# Shaping a minibinder against a YCII-related domain

A proline sits partway along a helix of the target, a YCII-related domain-containing protein from Suillineae. Its nonpolar ring marks the middle of the site where an 81-residue helical minibinder is modelled to dock. All structures and binding effects here are computed predictions, and none is an experimental finding.

Target sequence: MKMHHYMVWAPDYTDEGALARRMAIRPKHFIDVNKIIKQGVLKAAGGLLAPESQDAEPQDRKFVGSALIYEAESFEEARRLVEADVYWKENVWDKEKLVILPILMATTLPERAGVTQPMSEGQD

Starting binder sequence: SEEEEEFFAGLSDEELIAMLEEELKLLKGPFKRAKKEGASEEEQEAFKEAFFSIAQQFPGFIDEDSFDKVLAKFKPYFKNS

The predicted pose of the binder on its target:
């Protein structure tokens, strides 16, 4: 079975309600994404920050989008994974700006990614 | 959903409380900033609606007293001003 990797750059919409929409469904998004991380499908992912908030405390971060690397059999499967995401469905990700491209990795990817902010750590 | 139930069933009470608290912190900061920057009534209402949406996404795996404590901690920040 031949697998490929796809980079996704997913800017958020910028209307006045956009950030609130992202925050409102972030718990559901995180749960759904965690499943495909554990399945080895989502190899890398993160929230994109406005540059001025790079060193901000978590509660002060200014999210402007997402970046993801999927493992999939085809571009069509990668698109299906994007369109299944609640951020796509609920108009968090700007459907007109989102980019999916195959990526030829110059560095290794894990079989299954780890989560860098696990809720199990109980951070105050 | 079935995915949500599986996910929450795999977490301890402490982990669930921490997750809810973190999500509300992540909402509070942007809301406070938006108000400071002169956010419209519509934008502010969207943040208040997001507070209830987040609260509704956590299932009954968090014990009631702990859940109520977290909500009480954050509810004042989302009241009409």
């Amino acid at each position: 079975m031949k697998m490929h990797h796809y980079m996704v750059w997913a800017p958020d919409y910028t209307d006045e309600g956009a950030l609130a929409r992202r925050m409102a469904i972030r718990p559901k998004h995180f749960i759904d994404v965690n499943k495909i991380i554990k399945q080895g499908v989502l190899k890398a992912a993160g929230g994109l920050l406005a540059p001025e908030s790079q060193d901000a405390e978590p509660q002060d971060r200014k999210f402007v989008g997402s970046a993801l690397i999927y493992e999939a059999e085809s571009f069509e499967e990668a698109r299906r994974l994007v369109e299944a995401d609640v951020y796509w469905k609920e108009n968090v990700w700007d459907k007109e700006k989102l980019v999916i491209l195959p990526i030829l990795m110059a560095t290794t990817l894990p079989e299954r990614a780890g989560v860098t902010q696990p809720m199990s750590e109980g951070q105050d | 959903s079935e995915e949500e139930e599986e996910f929450f069933a795999g977490l301890s009470d402490e982990e669930l409380i921490a997750m809810l608290e973190e999500e509300l912190k992540l909402l509070k900061g942007p809301f406070k900033r938006a108000k400071k920057e002169g956010a419209s009534e519509e934008e502010q209402e969207a943040f208040k609606e997001a507070f209830f949406s987040i609260a509704q996404q956590f299932p009954g795996f968090i014990d009631e007293d702990s859940f109520d404590k977290v909500l009480a901690k954050f509810k004042p920040y989302f009241k009409n001003s």

That proline is the target's Pro27. The binder's second and third helices rest around it, while its first helix covers target Ile31. Each variant is compared with the working design, the best so far, which is initially the starting binder. Headings name binder residues.

## Arginine in place of Leu26, alanine in place of Ser40

If these were the only differences from the working design, would binding stay the same?

Prediction: No, it would fall sharply, and the variant is dropped. The binder's Leu26, in the second helix, lies against target Pro58, and its loop residue Ser40 hydrogen-bonds to target Glu16. The variant cannot be placed reliably, so its contacts are unknown. Putting charge on a nonpolar contact or removing the hydroxyl could each be costly.

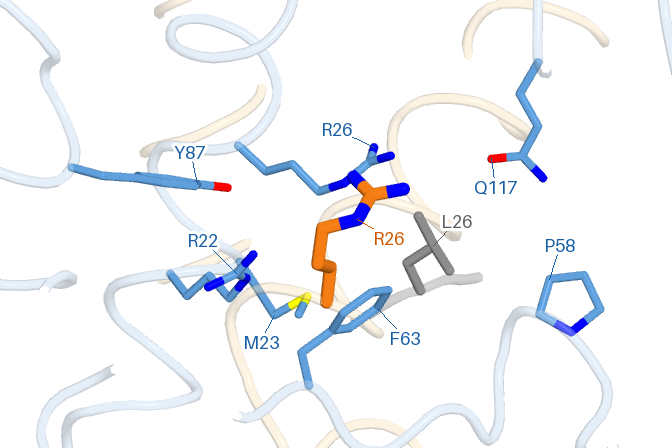
Arginine in place of Leu26, overlaid on the earlier pose near target Arg26 and Pro58, with the old side chain gray, the new one orange and target residues blue. These views use one predicted model apiece and draw its polar contacts as dashes; some don't hold up in repeat predictions, and the text doesn't count them.

## Lysine in place of Glu42, tyrosine in place of Phe47

Is this third-helix variant worth pursuing for binding?

Prediction: Yes, it binds better and becomes the working design. Glu42 holds a negative charge near the target's Glu16, whereas lysine packs against that residue, plausibly relieving repulsion. Tyrosine keeps the phenylalanine's contact with target Ala20 but loses target Leu19. Either mutation could contribute.

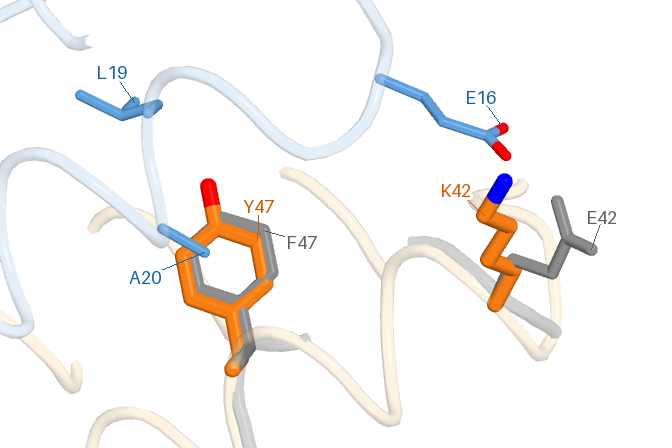
Lysine in place of Glu42 and tyrosine in place of Phe47, beside target Glu16, Leu19 and Ala20.

## Glutamate in place of Arg33, aspartate in place of Glu37, isoleucine in place of Gln57

What would you expect from these mutations?

Prediction: Expect much weaker binding, so none is kept. The binder's Arg33 hydrogen-bonds to the backbone of target Asp60 and rests on target Lys62; glutamate does neither. In the third helix, isoleucine still touches target Pro27 but lacks the amide with which Gln57 bonds to the backbone of target Ala24 and Lys28. Position 37 makes no lasting contact either way.

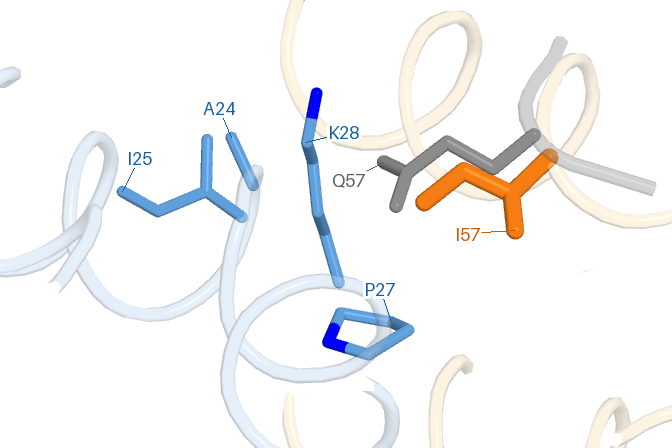
Isoleucine in place of Gln57, near target Ala24, Pro27 and Lys28.

## Phenylalanine in place of both Leu11 and Leu27

With only these differences, would binding hold steady?

Prediction: No, it would decrease, and both leucines stay. Loop position 11 has no steady target contact before or after. At binder position 27, the ring meets target Met23 as leucine does, but other contacts shift: the binder's Glu23 leaves target Pro27, while its Arg33 gains a salt bridge to target Asp60. The extra bulk may disturb the fit.

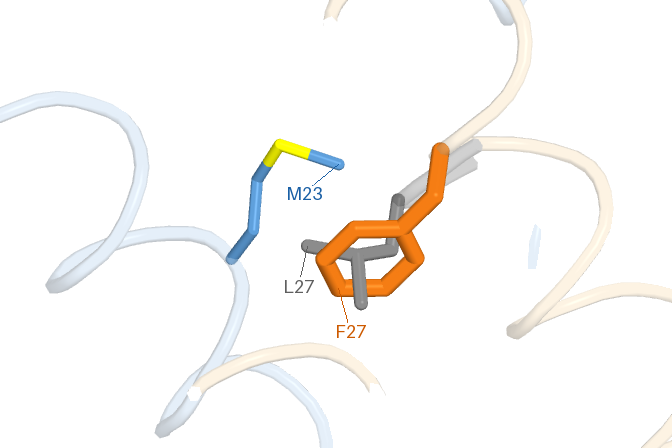
Phenylalanine in place of Leu27, beside target Met23.

## Lysine in place of Glu3, aspartate in place of both Glu4 and Glu43

Does this variant merit pursuing?

Prediction: No, it binds far worse and is set aside. In the first helix, lysine gives up Glu3's salt bridge to target Lys35, though it still touches that residue and bonds to it through the backbone. Asp4 leaves target Ile31 and pairs with target Lys28, but nears the like-charged target Asp32. Asp43 remains beside target Glu16, which loses its bond to binder Ser40. These costs may add up.

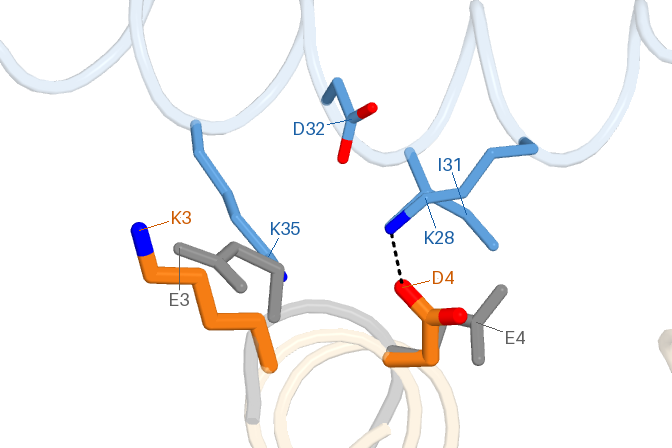
Lysine in place of Glu3 and aspartate in place of Glu4, near target Lys28, Ile31, Asp32 and Lys35.

## Tyrosine in place of Glu22, proline in place of Glu41

How would you expect this pair to fare?

Prediction: Expect stronger binding, probably; both mutations join the working design. Glu22, in the second helix, has no steady partner, whereas tyrosine reaches the target's Pro58, Ser120 and Glu121. A broad ring can cover such exposed surface, which makes it the likelier contributor. Pro41 makes no lasting target contact, but could stiffen the start of the third helix.

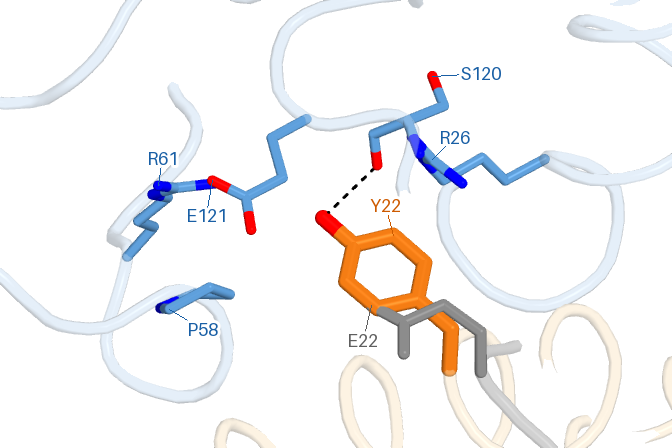
Tyrosine in place of Glu22, near target Pro58, Ser120 and Glu121.

## Alanine in place of Leu27

If this were the only difference, would binding remain the same?

Prediction: No, it would drop steeply, so leucine stays. Alanine is too short to reach the target's Met23, and the binder's Ser53 and Gln57 also lose hydrogen bonds to the target backbone. This lone mutation suggests that leucine both supplies a hydrophobic contact and helps seat the neighbouring helix.

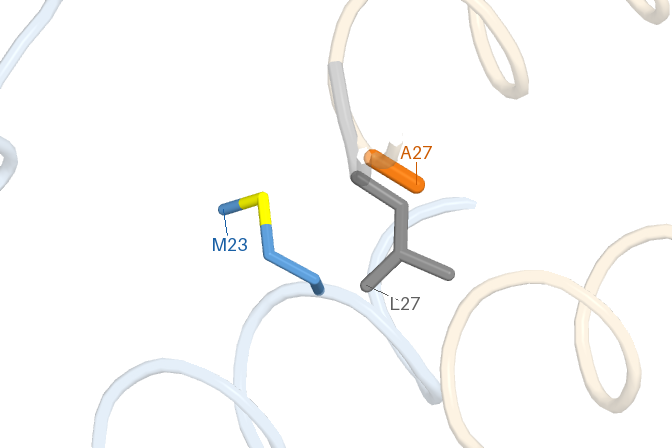
Alanine in place of Leu27, beside target Met23.

## Serine in place of both Glu43 and Ala50

Is this third-helix variant worth taking further?

Prediction: No, it binds worse and is discarded. Ser43 removes a like charge beside target Glu16 and bonds to its backbone. Ser50 keeps alanine's contact with target Ala24 and bonds to the backbone of target Ala20, while binder Ser53 loses its bond to target Ala24. The contacts do not readily explain the decline, though burying hydroxyls costs them their bonds to water.

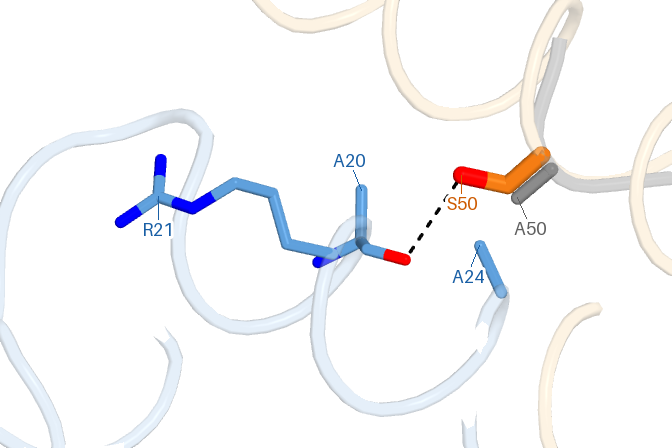
Serine in place of Ala50, near target Ala20 and Ala24.

## Proline in place of Leu27, glutamate in place of Tyr47

What should happen when this variant meets the target?

Prediction: Expect far weaker binding; neither mutation is kept. The original side chains cover the target's Met23 and Ala20, respectively, and the variant finds no dependable docking position. Proline can break a helix, and glutamate suits a nonpolar patch poorly, so either could be responsible.

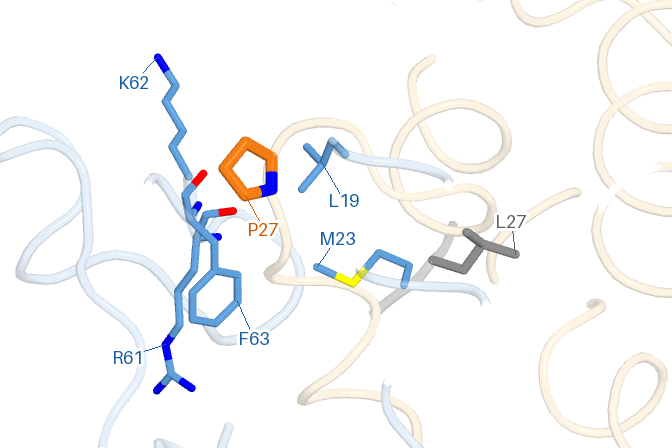
Proline in place of Leu27, overlaid on the earlier pose near target Leu19 and Met23.

## Isoleucine in place of Met19, histidine in place of Arg33, phenylalanine in place of Gln57

Would these differences leave binding unchanged?

Prediction: No, it would decrease greatly, and the working design stands. Met19 only grazes target Phe30, while isoleucine meets target Met119. Histidine loses arginine's contact with target Lys62. Phenylalanine spreads over the target's Pro27, Lys28 and Ile31 but forfeits glutamine's backbone hydrogen bonds. Added packing apparently fails to offset the losses.

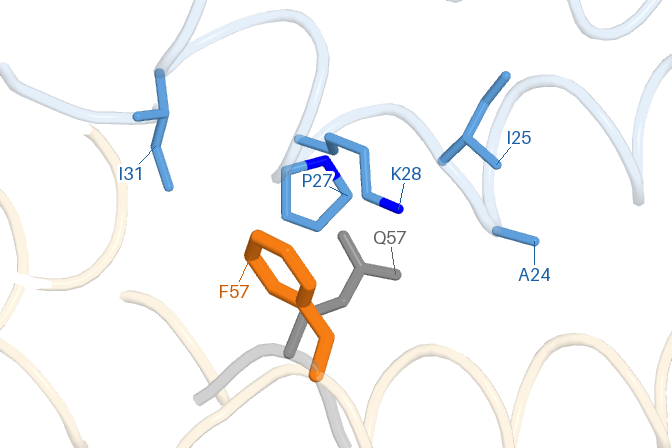
Phenylalanine in place of Gln57, near target Ala24, Pro27, Lys28 and Ile31.

## Valine in place of Glu4, glycine in place of Ala18, methionine in place of Lys79

Is this combination worth pursuing?

Prediction: Yes, it binds better, and all three mutations carry forward. Valine touches target Ile31 as glutamate does, but is a better match for its nonpolar character. Gly18 brushes the target's Met119 and Ser120, where alanine makes no steady contact, and fourth-helix position 79 stays out of the interface. Binder Leu11 now reaches target Met119, and binder Lys25 meets target Glu121. The credit cannot be divided.

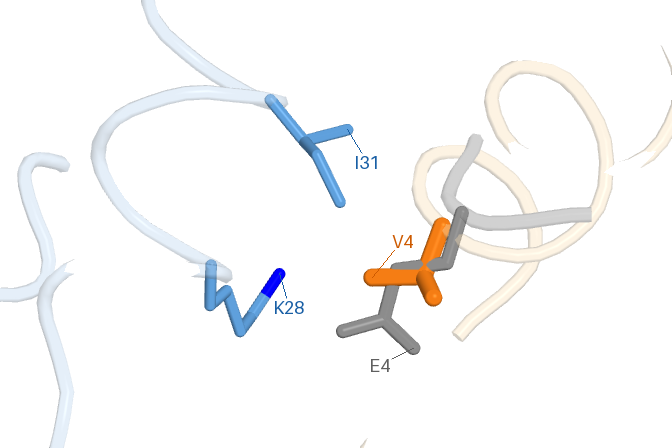
Valine in place of Glu4, near target Lys28 and Ile31.

## Lysine in place of Glu15, aspartate in place of Glu23

What would you expect of these second-helix mutations?

Prediction: Expect weaker binding, likely, so both glutamates stay. Position 15 only skims the target around Met119 with either side chain. Aspartate preserves the salt bridge to target Arg26 and the contact with target Pro27. However, binder Tyr22 trades target Met119 for target Arg26, perhaps because the shorter acid shifts the helix.

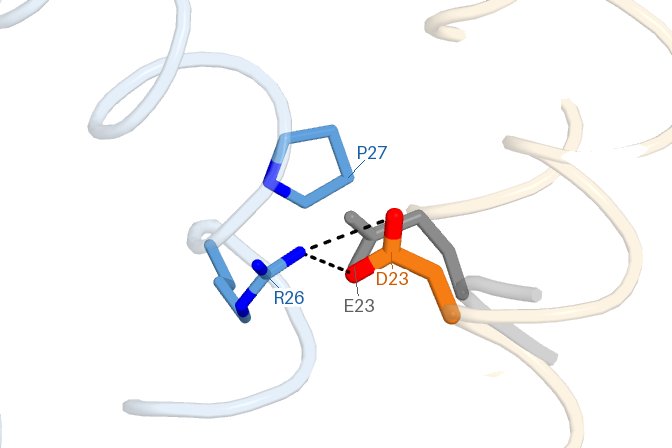
Aspartate in place of Glu23, beside target Arg26 and Pro27.

## Glutamate in place of Tyr22, alanine in place of both Ser53 and Lys73

If nothing else differed, would binding stay the same?

Prediction: No, it would fall a long way, and the variant is dropped. Tyr22 by now lies along the target's loop from Pro118 to Glu121, and glutamate loses that whole contact. The binder's Phe7, Leu11 and Lys25 also leave the loop. Ala53 cannot make serine's bond to the backbone of target Ala24, and position 73 has no target partner. The missing ring is the likeliest cause.

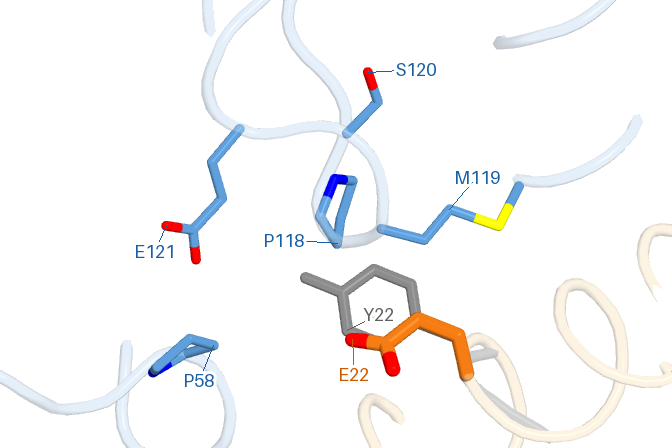
Glutamate in place of Tyr22, beside the target loop from Pro118 to Glu121.

## Lysine in place of Leu11

Does this loop variant deserve a follow-up?

Prediction: No, it binds worse, so leucine remains. Leu11 rests on target Met119, while lysine makes no lasting contact. Binder Phe7 also loses that methionine, and binder Met19 loses target Ile31. A charge here seems to loosen a shared hydrophobic cluster.

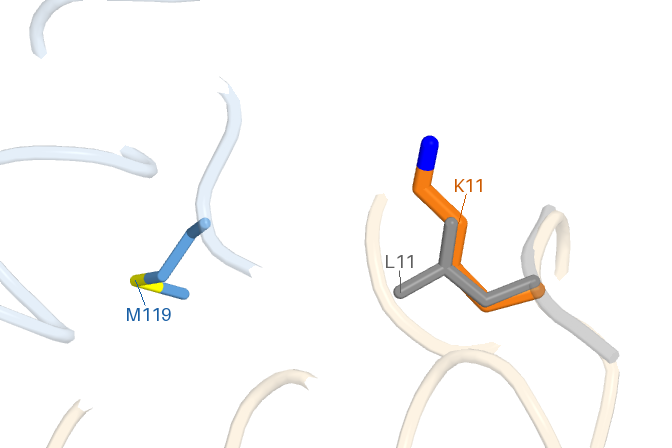
Lysine in place of Leu11, beside target Met119.

## Glutamine in place of Pro59

What would you expect from this loop mutation?

Prediction: Expect stronger binding, probably; glutamine enters the working design. Neither side chain holds a target contact, and binder Ser53 loses its bond to the backbone of target Ala24. The contacts leave the gain unexplained, although a more flexible loop might let the binder settle better.

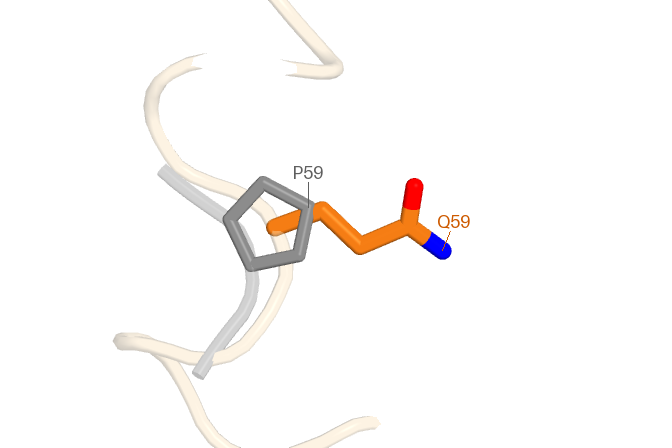
Glutamine in place of Pro59, with no target residue close enough to draw.

## Aspartate in place of Gly29

With this as the only difference, would binding be unchanged?

Prediction: No, it would decrease, and glycine stays. In the second helix, Gly29 just brushes the target's Gln59, and aspartate presses against it. Binder Lys25 then loses that glutamine, and binder Leu26 loses target Pro58. The added side chain may wedge the surfaces apart.

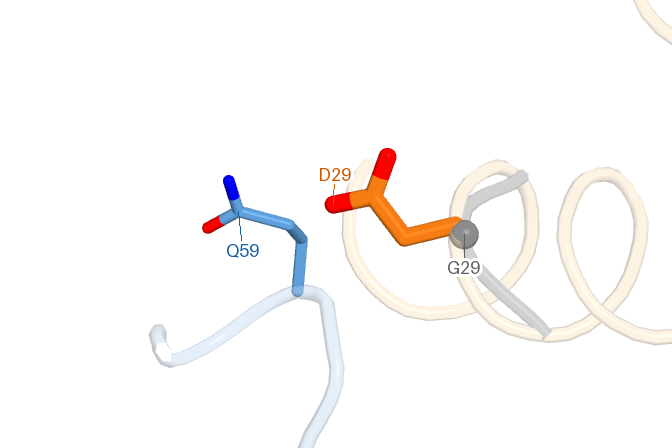
Aspartate in place of Gly29, beside target Gln59.

## Phenylalanine in place of Leu26, valine in place of Ile54

Is this variant worth pursuing for binding?

Prediction: No, it binds worse and is not kept. Phenylalanine retains target Pro58 but exchanges target Arg26 for target Gln59. Valine, like isoleucine, touches the target's Ala24 and Pro27. The binder's Ser53 and Gln57 regain backbone bonds, yet its Lys25 loses a salt bridge to target Glu121. That loss, or a looser fit from valine, may explain the decline.

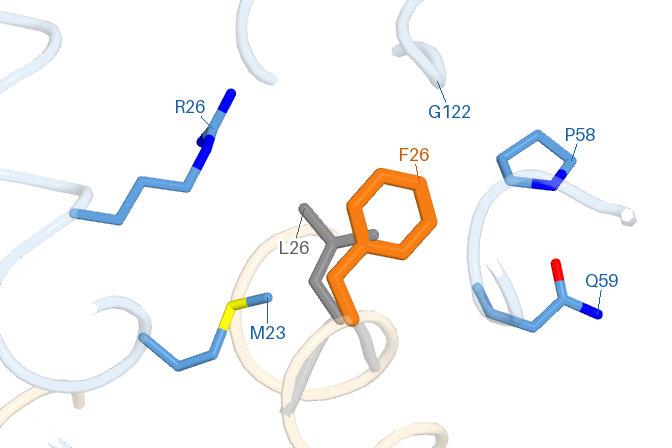
Phenylalanine in place of Leu26, near target Arg26, Pro58 and Gln59.

## Asparagine in place of Tyr22, aspartate in place of Arg33

How should these second-helix mutations affect binding?

Prediction: Expect much weaker binding, leaving the working design as it is. Asparagine only grazes target Met119, where tyrosine covers the loop, and binder Phe7 and Lys25 lose their hold on that loop too. Aspartate replaces arginine's bond to the backbone of target Asp60 with a like charge near that residue. Both mutations plausibly hurt.

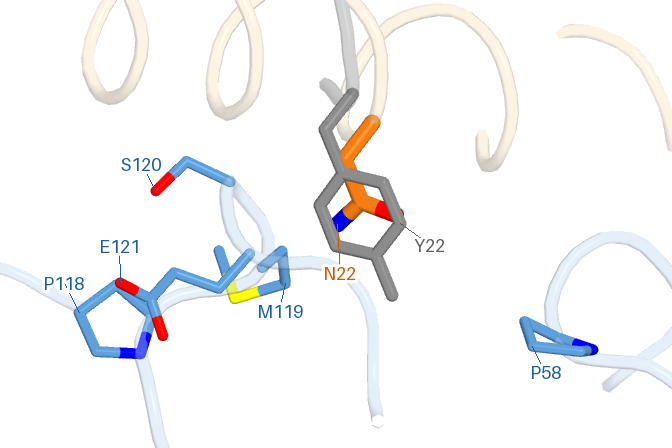
Asparagine in place of Tyr22, beside target Pro58 and the loop from Pro118 to Glu121.

## The resulting design

The best design overall is the variant with glutamine in place of Pro59, which also carries Val4, Gly18, Tyr22, Pro41, Lys42, Tyr47 and Met79. It is predicted to bind far better than the starting binder, with a confidently modelled interface.

Final binder sequence: SEEVEEFFAGLSDEELIGMLEYELKLLKGPFKRAKKEGASPKEQEAYKEAFFSIAQQFQGFIDEDSFDKVLAKFKPYFMNS

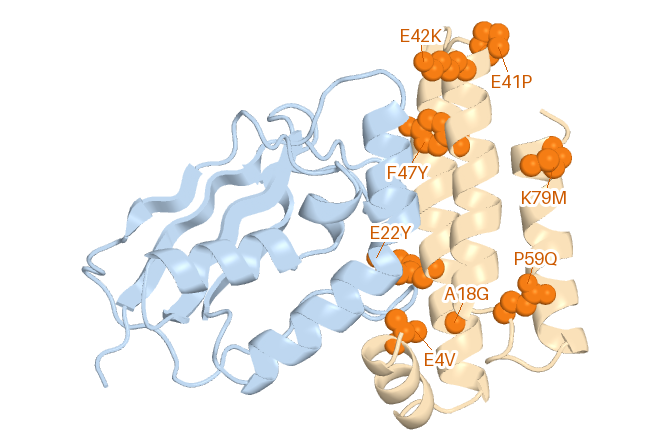
The final complex, with the target pale blue, the binder pale orange and side chains that differ from the start shown as orange spheres.

## What this target wants from a binder

The predictions favor nonpolar cover along the target's helical face. Binder Leu27 suits target Met23, Ile54 and Phe58 of the binder cover target Pro27, and its Val4, Phe7 and Phe8 gather on target Ile31. They also favor a grip on the target's Met119 loop, through an aromatic ring at binder position 22 and leucine at 11.

The favored polar contacts are binder Glu23 with target Arg26, binder Lys25 with target Glu121, and binder Arg33 and Gln57 with the target backbone. Lysine at binder position 42 appears to suit target Glu16. Much of this evidence comes from combined mutations, so individual roles remain inferences.

Single mutations give the clearest guidance: the predictions favor glutamine over proline at binder position 59, and argue against shrinking Leu27, charging Leu11 or crowding position 29 with aspartate. More tentatively, avoid acids near target Asp60, and avoid trading Gln57's hydrogen bonds for hydrophobic bulk.